Editing a nanobody against a bacterial toxin

The site on this toxin from Alphaproteobacteria posed a problem of mixed chemistry. Its helices and strands placed aromatic and aliphatic side chains right beside acidic and basic ones, so a binder had to cover nonpolar surface without stranding charges away from water or a partner.

Target sequence: MRLQFLPAARADLDAIFDYTVKQWGLAQAERYLRDMQATCESLRAGRIKGRSAEHVRSGYRKAASGSHMIYFKLADERLIVVRILHQSMDVERHL

Starting nanobody: EVQLAESGGGLVEPGGSLRLSCAASGRIFSDFRFGWGRQAPGKQRELVATIRPNGKTYYVDSVKGRFTISRDNAKNTVYLQMNSLKPEDTAVYYCNALTFETGDGPVDSWGQGTQVTVSS

The predicted pose of the binder on its target:
């Protein structure tokens, strides 16, 4: 199964990294980014499944990483990350 | 998978300069982030500089103004220019490549390292 990021999710990731560097410096931001990568790999490999996000959109799932929620879907042989949003955000306004 | 080969390390006096190179080969993705980490004796390896695919750079405070990371995408090569070197910069320096997207899953790869020794 392949791991794919949609453009909006890539932009989310970049914004999260920039904010984290500004607030806590490069070392913390790199650890946060790698923790998120490890979560994505665990989802791709099937070690974790995430939770249903059907209330947001049919077929969507979610998994937490730090203070963020990774929204994704499964299509064919791909795990597709659609957004990465702060857990305090109104998800319906951002999807 | 990506292979990373570092070069340019050596012995230098305090205040001196070195330029490290990292040749990347194999499967290279357009969204690769590259970085330089270092590991001093008895310490954990930590990144000190990173460069995003669009060229944006980031540094830890201890090297800001002294170190410059750069990349030459045509040559698949990443550089670390190290100026005003201090004994505290003594470490093995490792090149890192990171991406979230591959056919085989995410990549977080490190090279073999190159020794930098700053001593009088």

All structures here were computed, and every gain, loss or lack of change was an estimate rather than a measurement. Residues were numbered sequentially along each chain, without an antibody numbering scheme. Each mutant was built on and compared with the parent, the best design up to that point.

The first mutant was V107->I in the nanobody's CDR3, where the valine backbone hydrogen-bonded to target Q37. The edit was predicted to be neutral. Isoleucine only grazed Q37, while binder L98 gained contact with target R34, so the extra carbon apparently offered little. The parent kept valine.

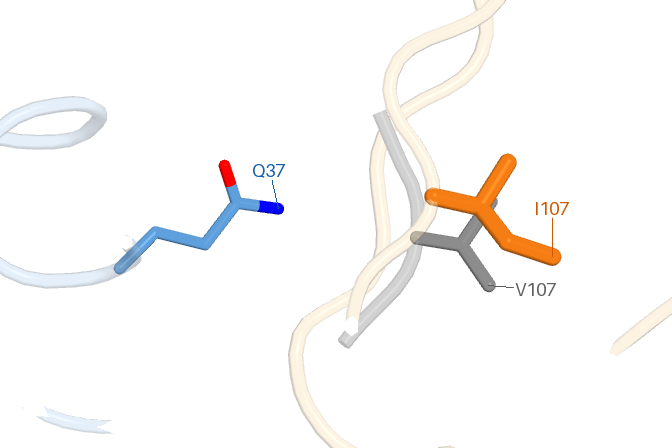
V107->I beside target Q37, with the old side chain gray, the new one orange and target residues blue. Throughout, dashed lines are the polar contacts of just the one model drawn; some don't hold up in repeat predictions, and the text doesn't count them.

D104->T replaced a CDR3 aspartate that only brushed target R44. This too was predicted to be neutral, and was not kept. Threonine was just as peripheral, suggesting that the charge had contributed little.

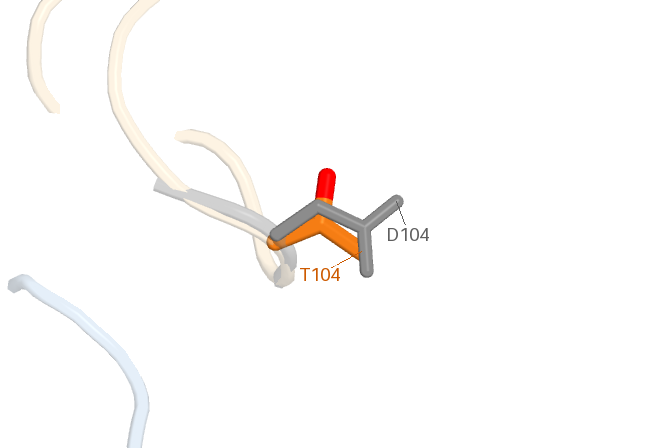
D104->T, with no target residue near enough to draw.

In CDR2, T50->M/R52->F altered a threonine hydrogen-bonded to target E30 and an arginine salt-bridged to target D14 and D18. The pair was predicted to make no real difference and was set aside. M50 lay against target F17 and L26, and F52 against D14 and F17. New nonpolar contact may have offset the lost polar bonds.

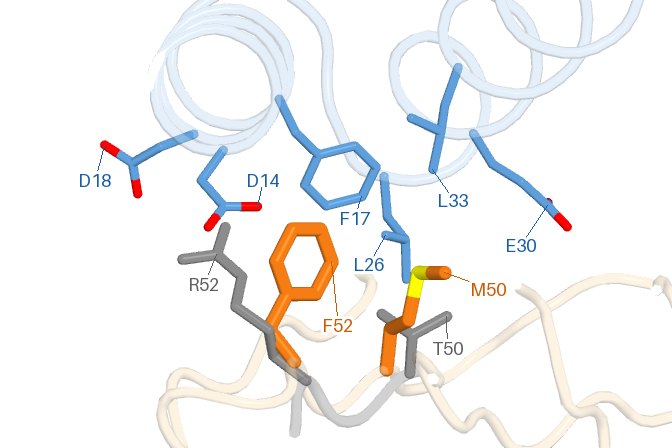
T50->M/R52->F among target D14, F17, D18, L26, E30 and L33.

T102->Y/G103->D changed CDR3 residues that had only skimmed the target's N-terminus, around M1, R2 and L3. The mutant was predicted to be beneficial and became the parent. Y102 formed a backbone-to-backbone hydrogen bond with target L3, rested against L3, E41 and R44, and hydrogen-bonded to E41. D103 made a salt bridge with target R2. Together they plausibly secured a loose stretch of loop, though neither edit was tested alone.

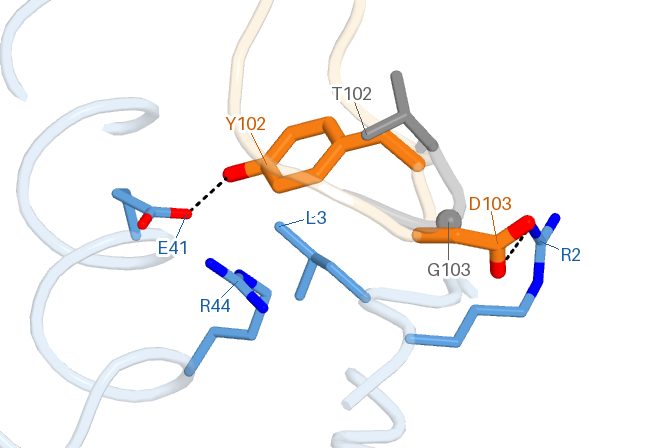
T102->Y/G103->D near target R2, L3, E41 and R44.

Y102->L then removed that tyrosine, which had engaged target L3, E41 and R44. The predicted effect was neutral, so tyrosine stayed. Leucine made no lasting contact, but binder L98, F100 and P106 picked up target R34, C40 and L3, respectively. These may have compensated, and the ring did not appear essential.

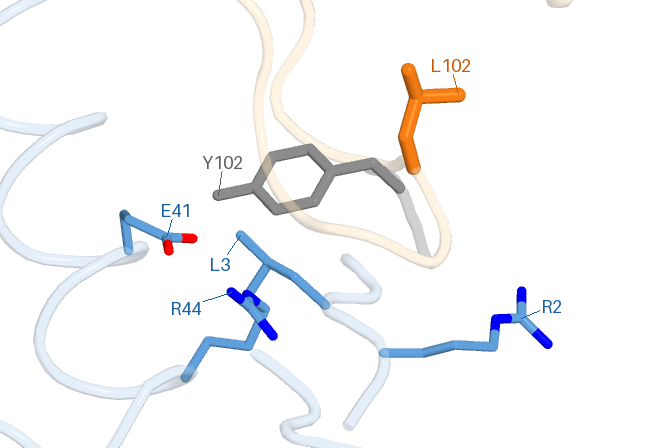
Y102->L near target R2, L3, E41 and R44.

L98->D/F100->V altered the nonpolar part of CDR3. L98 had touched target L33, and F100 had sat in a pocket lined by target F5, L13, L33, M36 and Q37. The mutant was predicted to be neutral and was not adopted. D98 had no stable contact, and V100 reached only F5 and L13. Binder R33 switched its salt bridge from target D14 to E30, and binder K56 lost its bridge to target D18. The contacts did not readily explain this tolerance.

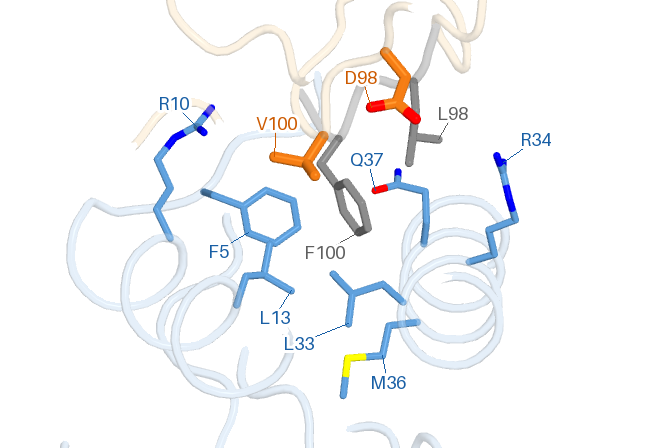
L98->D/F100->V with target F5, R10, L13, L33, R34, M36 and Q37.

L98->F enlarged the side chain resting on target L33. No appreciable change was predicted, and leucine remained. The ring spread across target L33, R34 and Q37, so there seemed to be room here but little reward for filling it.

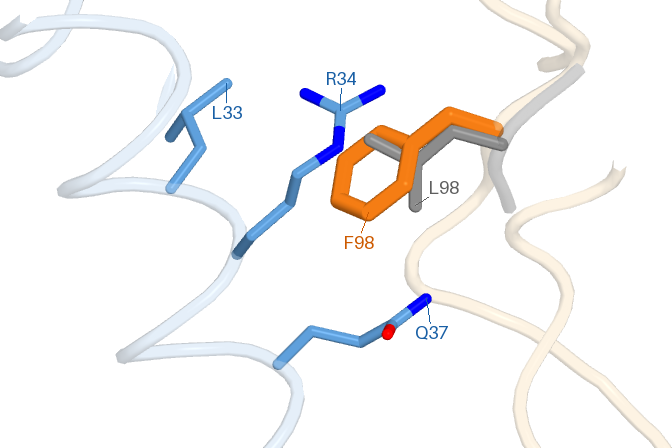
L98->F against target L33, R34 and Q37.

R52->L removed the CDR2 arginine that bridged target D14 and D18 and hydrogen-bonded to the D14 backbone. It was predicted to be beneficial, giving a new parent. Leucine settled against target D14 and F17. Binder T50 shifted from target L26 to F17, and binder Y58 gained packing with target D18, although binder K56 came close to the like-charged target K22. Exposed salt bridges often yield little after paying to shed water, so covering F17 was plausibly the better trade. Phenylalanine had reached the same residues without a gain, but it was bulkier and accompanied by T50->M.

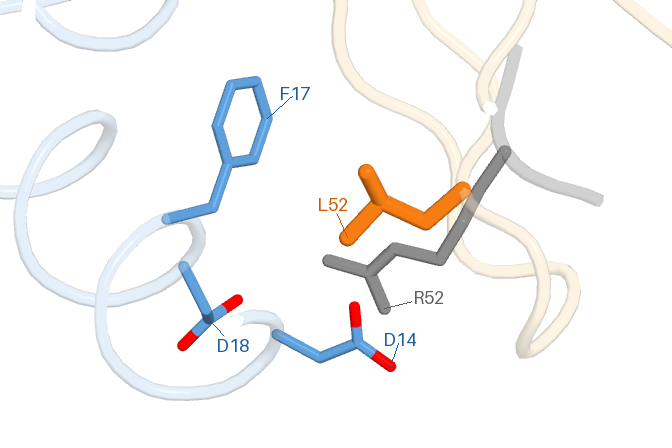
R52->L beside target D14, F17 and D18.

Y102->T/P106->G restored the original threonine in place of the tyrosine on target L3, E41 and R44, and removed a proline lying against target Q37 and E41. The combination was predicted to be neutral and was dropped. T102 hardly reached L3 and R44, while the G106 backbone hydrogen-bonded to E41. Again the loop seemed able to manage without tyrosine.

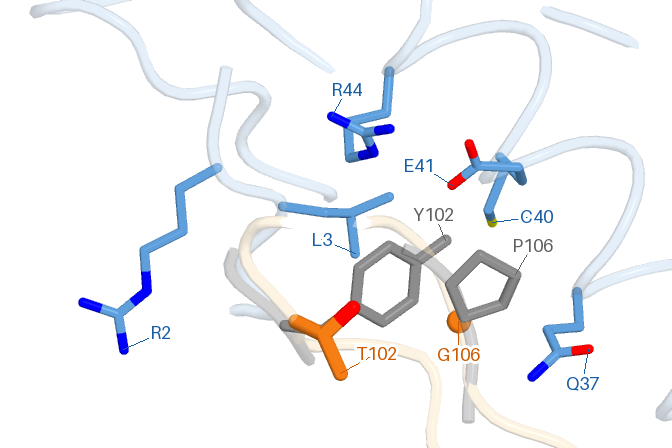
Y102->T/P106->G with target R2, L3, Q37, C40, E41 and R44.

L98->G deleted a side chain that now contacted target L33, R34 and Q37. This edit was predicted to be deleterious and was rejected. Glycine made no steady contact, and binder R33, L52 and F100 lost their packing with target L33, D14 and M36, respectively. Because the mutant containing D98 had been tolerated without contact here, glycine's flexibility may have mattered, perhaps by loosening the base of CDR3.

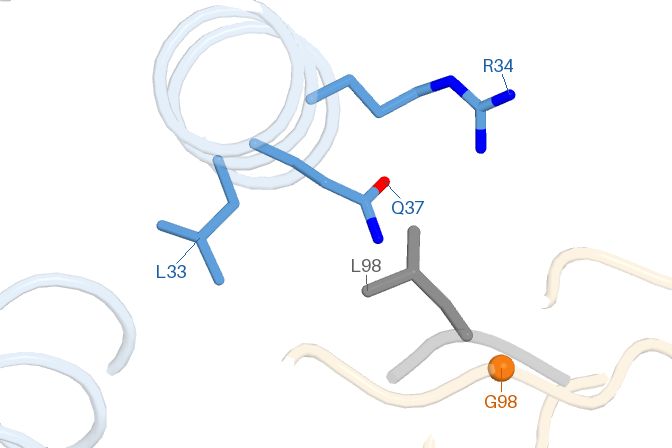
L98->G beside target L33, R34 and Q37.

F100->I put a branched side chain in place of the ring among target F5, L13, L33, M36, Q37 and C40. The prediction was neutral, and phenylalanine was retained. Isoleucine touched target F5, R10, L13 and L33. Binder P106 and V107 lost their hold on target Q37, while binder N54 gained a hydrogen bond to target D14. A smaller hydrophobic residue apparently sufficed.

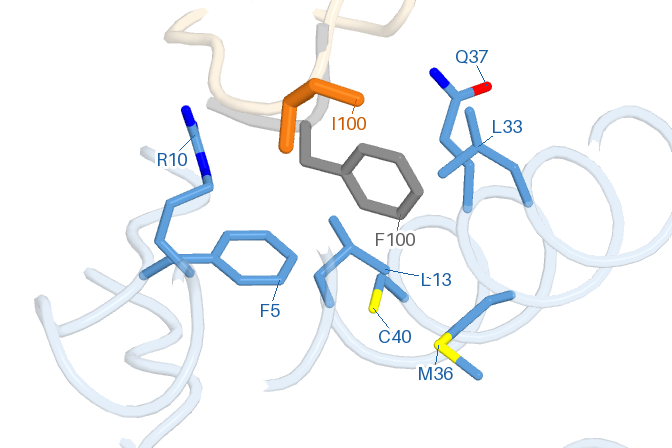
F100->I among target F5, R10, L13, L33, M36, Q37 and C40.

R33->Y/P106->L changed both CDR1 and CDR3. Binder R33 had bridged target E30 and lain against target L33, near the like-charged target R34, while the proline contacted target Q37 and E41. The pair was predicted to be deleterious and was discarded. Y33 kept contact with L33 and hydrogen-bonded to target D14, L106 touched only Q37, and binder L98 lost target R34. The missing salt bridge or altered loop packing could have been responsible, but the edits were not separated.

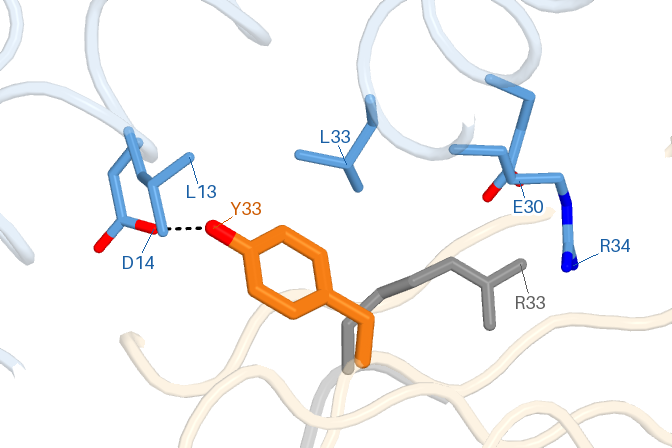
R33->Y with target L13, D14, E30, L33 and R34.

F100->D introduced a charge where the ring occupied the pocket around target F5, L13 and M36. A deleterious effect was predicted, leaving the parent in place. Aspartate formed a salt bridge with target R10 and touched L13, but abandoned the rest of the pocket. Binder P106 and V107 lost target Q37, as they had with the tolerated isoleucine, so the likelier cost was a carboxylate on a nonpolar patch.

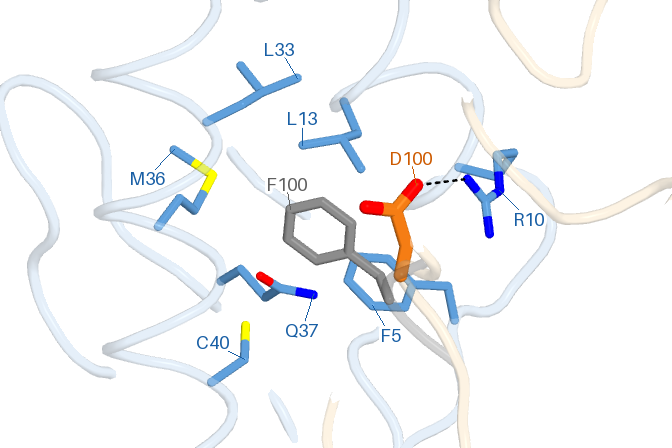
F100->D among target F5, R10, L13, L33, M36, Q37 and C40.

T50->Y/F100->I combined the earlier pocket edit with replacement of the threonine that touched target F17 and hydrogen-bonded to E30. This mutant was predicted to be deleterious and was not kept. Y50 contacted target F17, L26 and L33 but gave up the E30 bond, and I100 touched target F5, L13 and Q37. Since F100->I alone had been neutral, suspicion fell on the tyrosine or the combination. The mutant containing M50 had lost the same bond without penalty, making ring bulk a plausible cause.

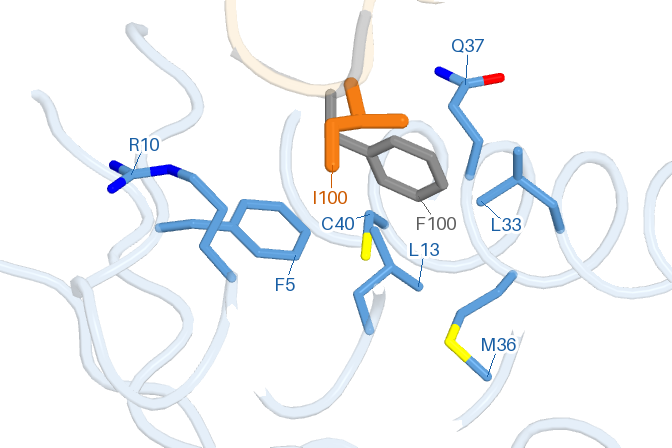
F100->I within this mutant, with target F5, R10, L13, L33, M36, Q37 and C40.

E101->G/D103->E altered the CDR3 acids that both bridged target R2. E101 also lay against target Q4 and F5 and bonded to the F5 backbone, while the D103 backbone bonded to target R44. The edits were predicted to be neutral and were not carried forward. G101 had no persistent contact, E103 scarcely reached R2, and binder Y102 lost target E41. The contacts did not explain why these losses cost so little.

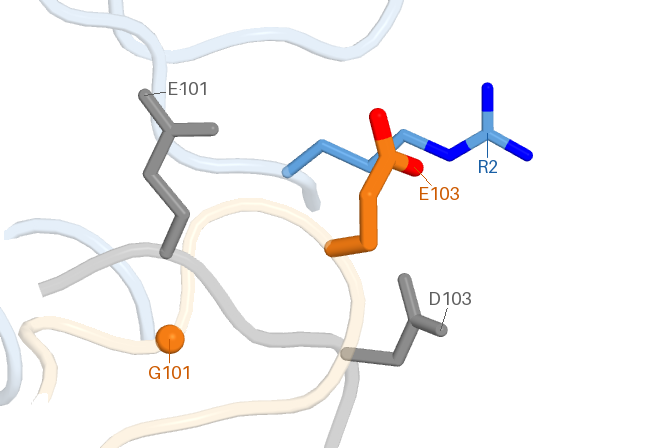
E101->G/D103->E near target R2, with the old binder laid onto the new pose.

T99->Y/G105->F added aromatic rings to CDR3, where the threonine backbone had hydrogen-bonded to target Q37 and the glycine had only skirted target E41 and R44. The result was predicted to be strongly deleterious, and the parent stood. Y99 found no stable partner, while F105 contacted target F5, L13, M36, Q37 and C40, the pocket used by binder F100. F100 lost target M36, and binder T50 lost its bond to target E30. Competition for the pocket may have distorted the loop, though either edit could have contributed.

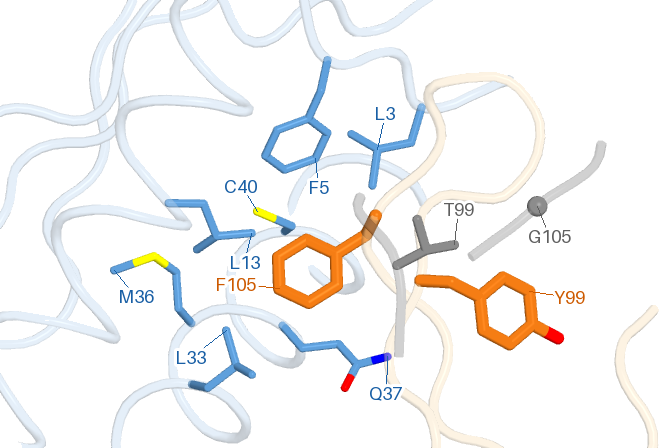
T99->Y/G105->F with target L3, F5, L13, L33, M36, Q37 and C40, the old binder laid onto the new pose.

The best design overall carried R52->L/T102->Y/G103->D. It was predicted to be far better than the start, with a confidently modelled interface.

Final nanobody: EVQLAESGGGLVEPGGSLRLSCAASGRIFSDFRFGWGRQAPGKQRELVATILPNGKTYYVDSVKGRFTISRDNAKNTVYLQMNSLKPEDTAVYYCNALTFEYDDGPVDSWGQGTQVTVSS

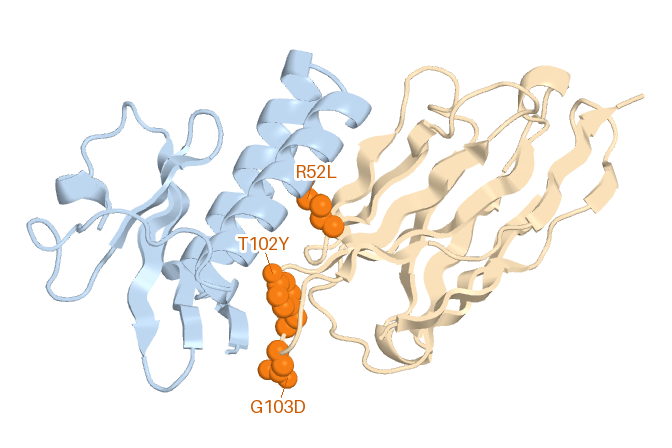
The final complex, with the target pale blue, the binder pale orange and side chains that differ from the start as orange spheres.

Taken together, the predictions favored a hydrophobic side chain at binder position 100, phenylalanine or isoleucine, for the pocket around target F5 and L13. They favored leucine or phenylalanine at 98 over target L33, and leucine at 52 against target F17, with the compact T50 beside it. Binder Y102 and D103 helped as a pair along the target's N-terminal strand, although each could be replaced in some mutants. The best model also kept binder R33, K56 and D108 paired with target E30, D18 and R34, respectively, and backbone bonds from binder 99 and 107 to target Q37.

The predictions argued against glycine at 98, aspartate at 100, tyrosine at 50 alongside I100, and the pairs R33->Y/P106->L and, above all, T99->Y/G105->F. They favored covering the target's nonpolar patches with moderately sized side chains over simply adding bulk or salt bridges.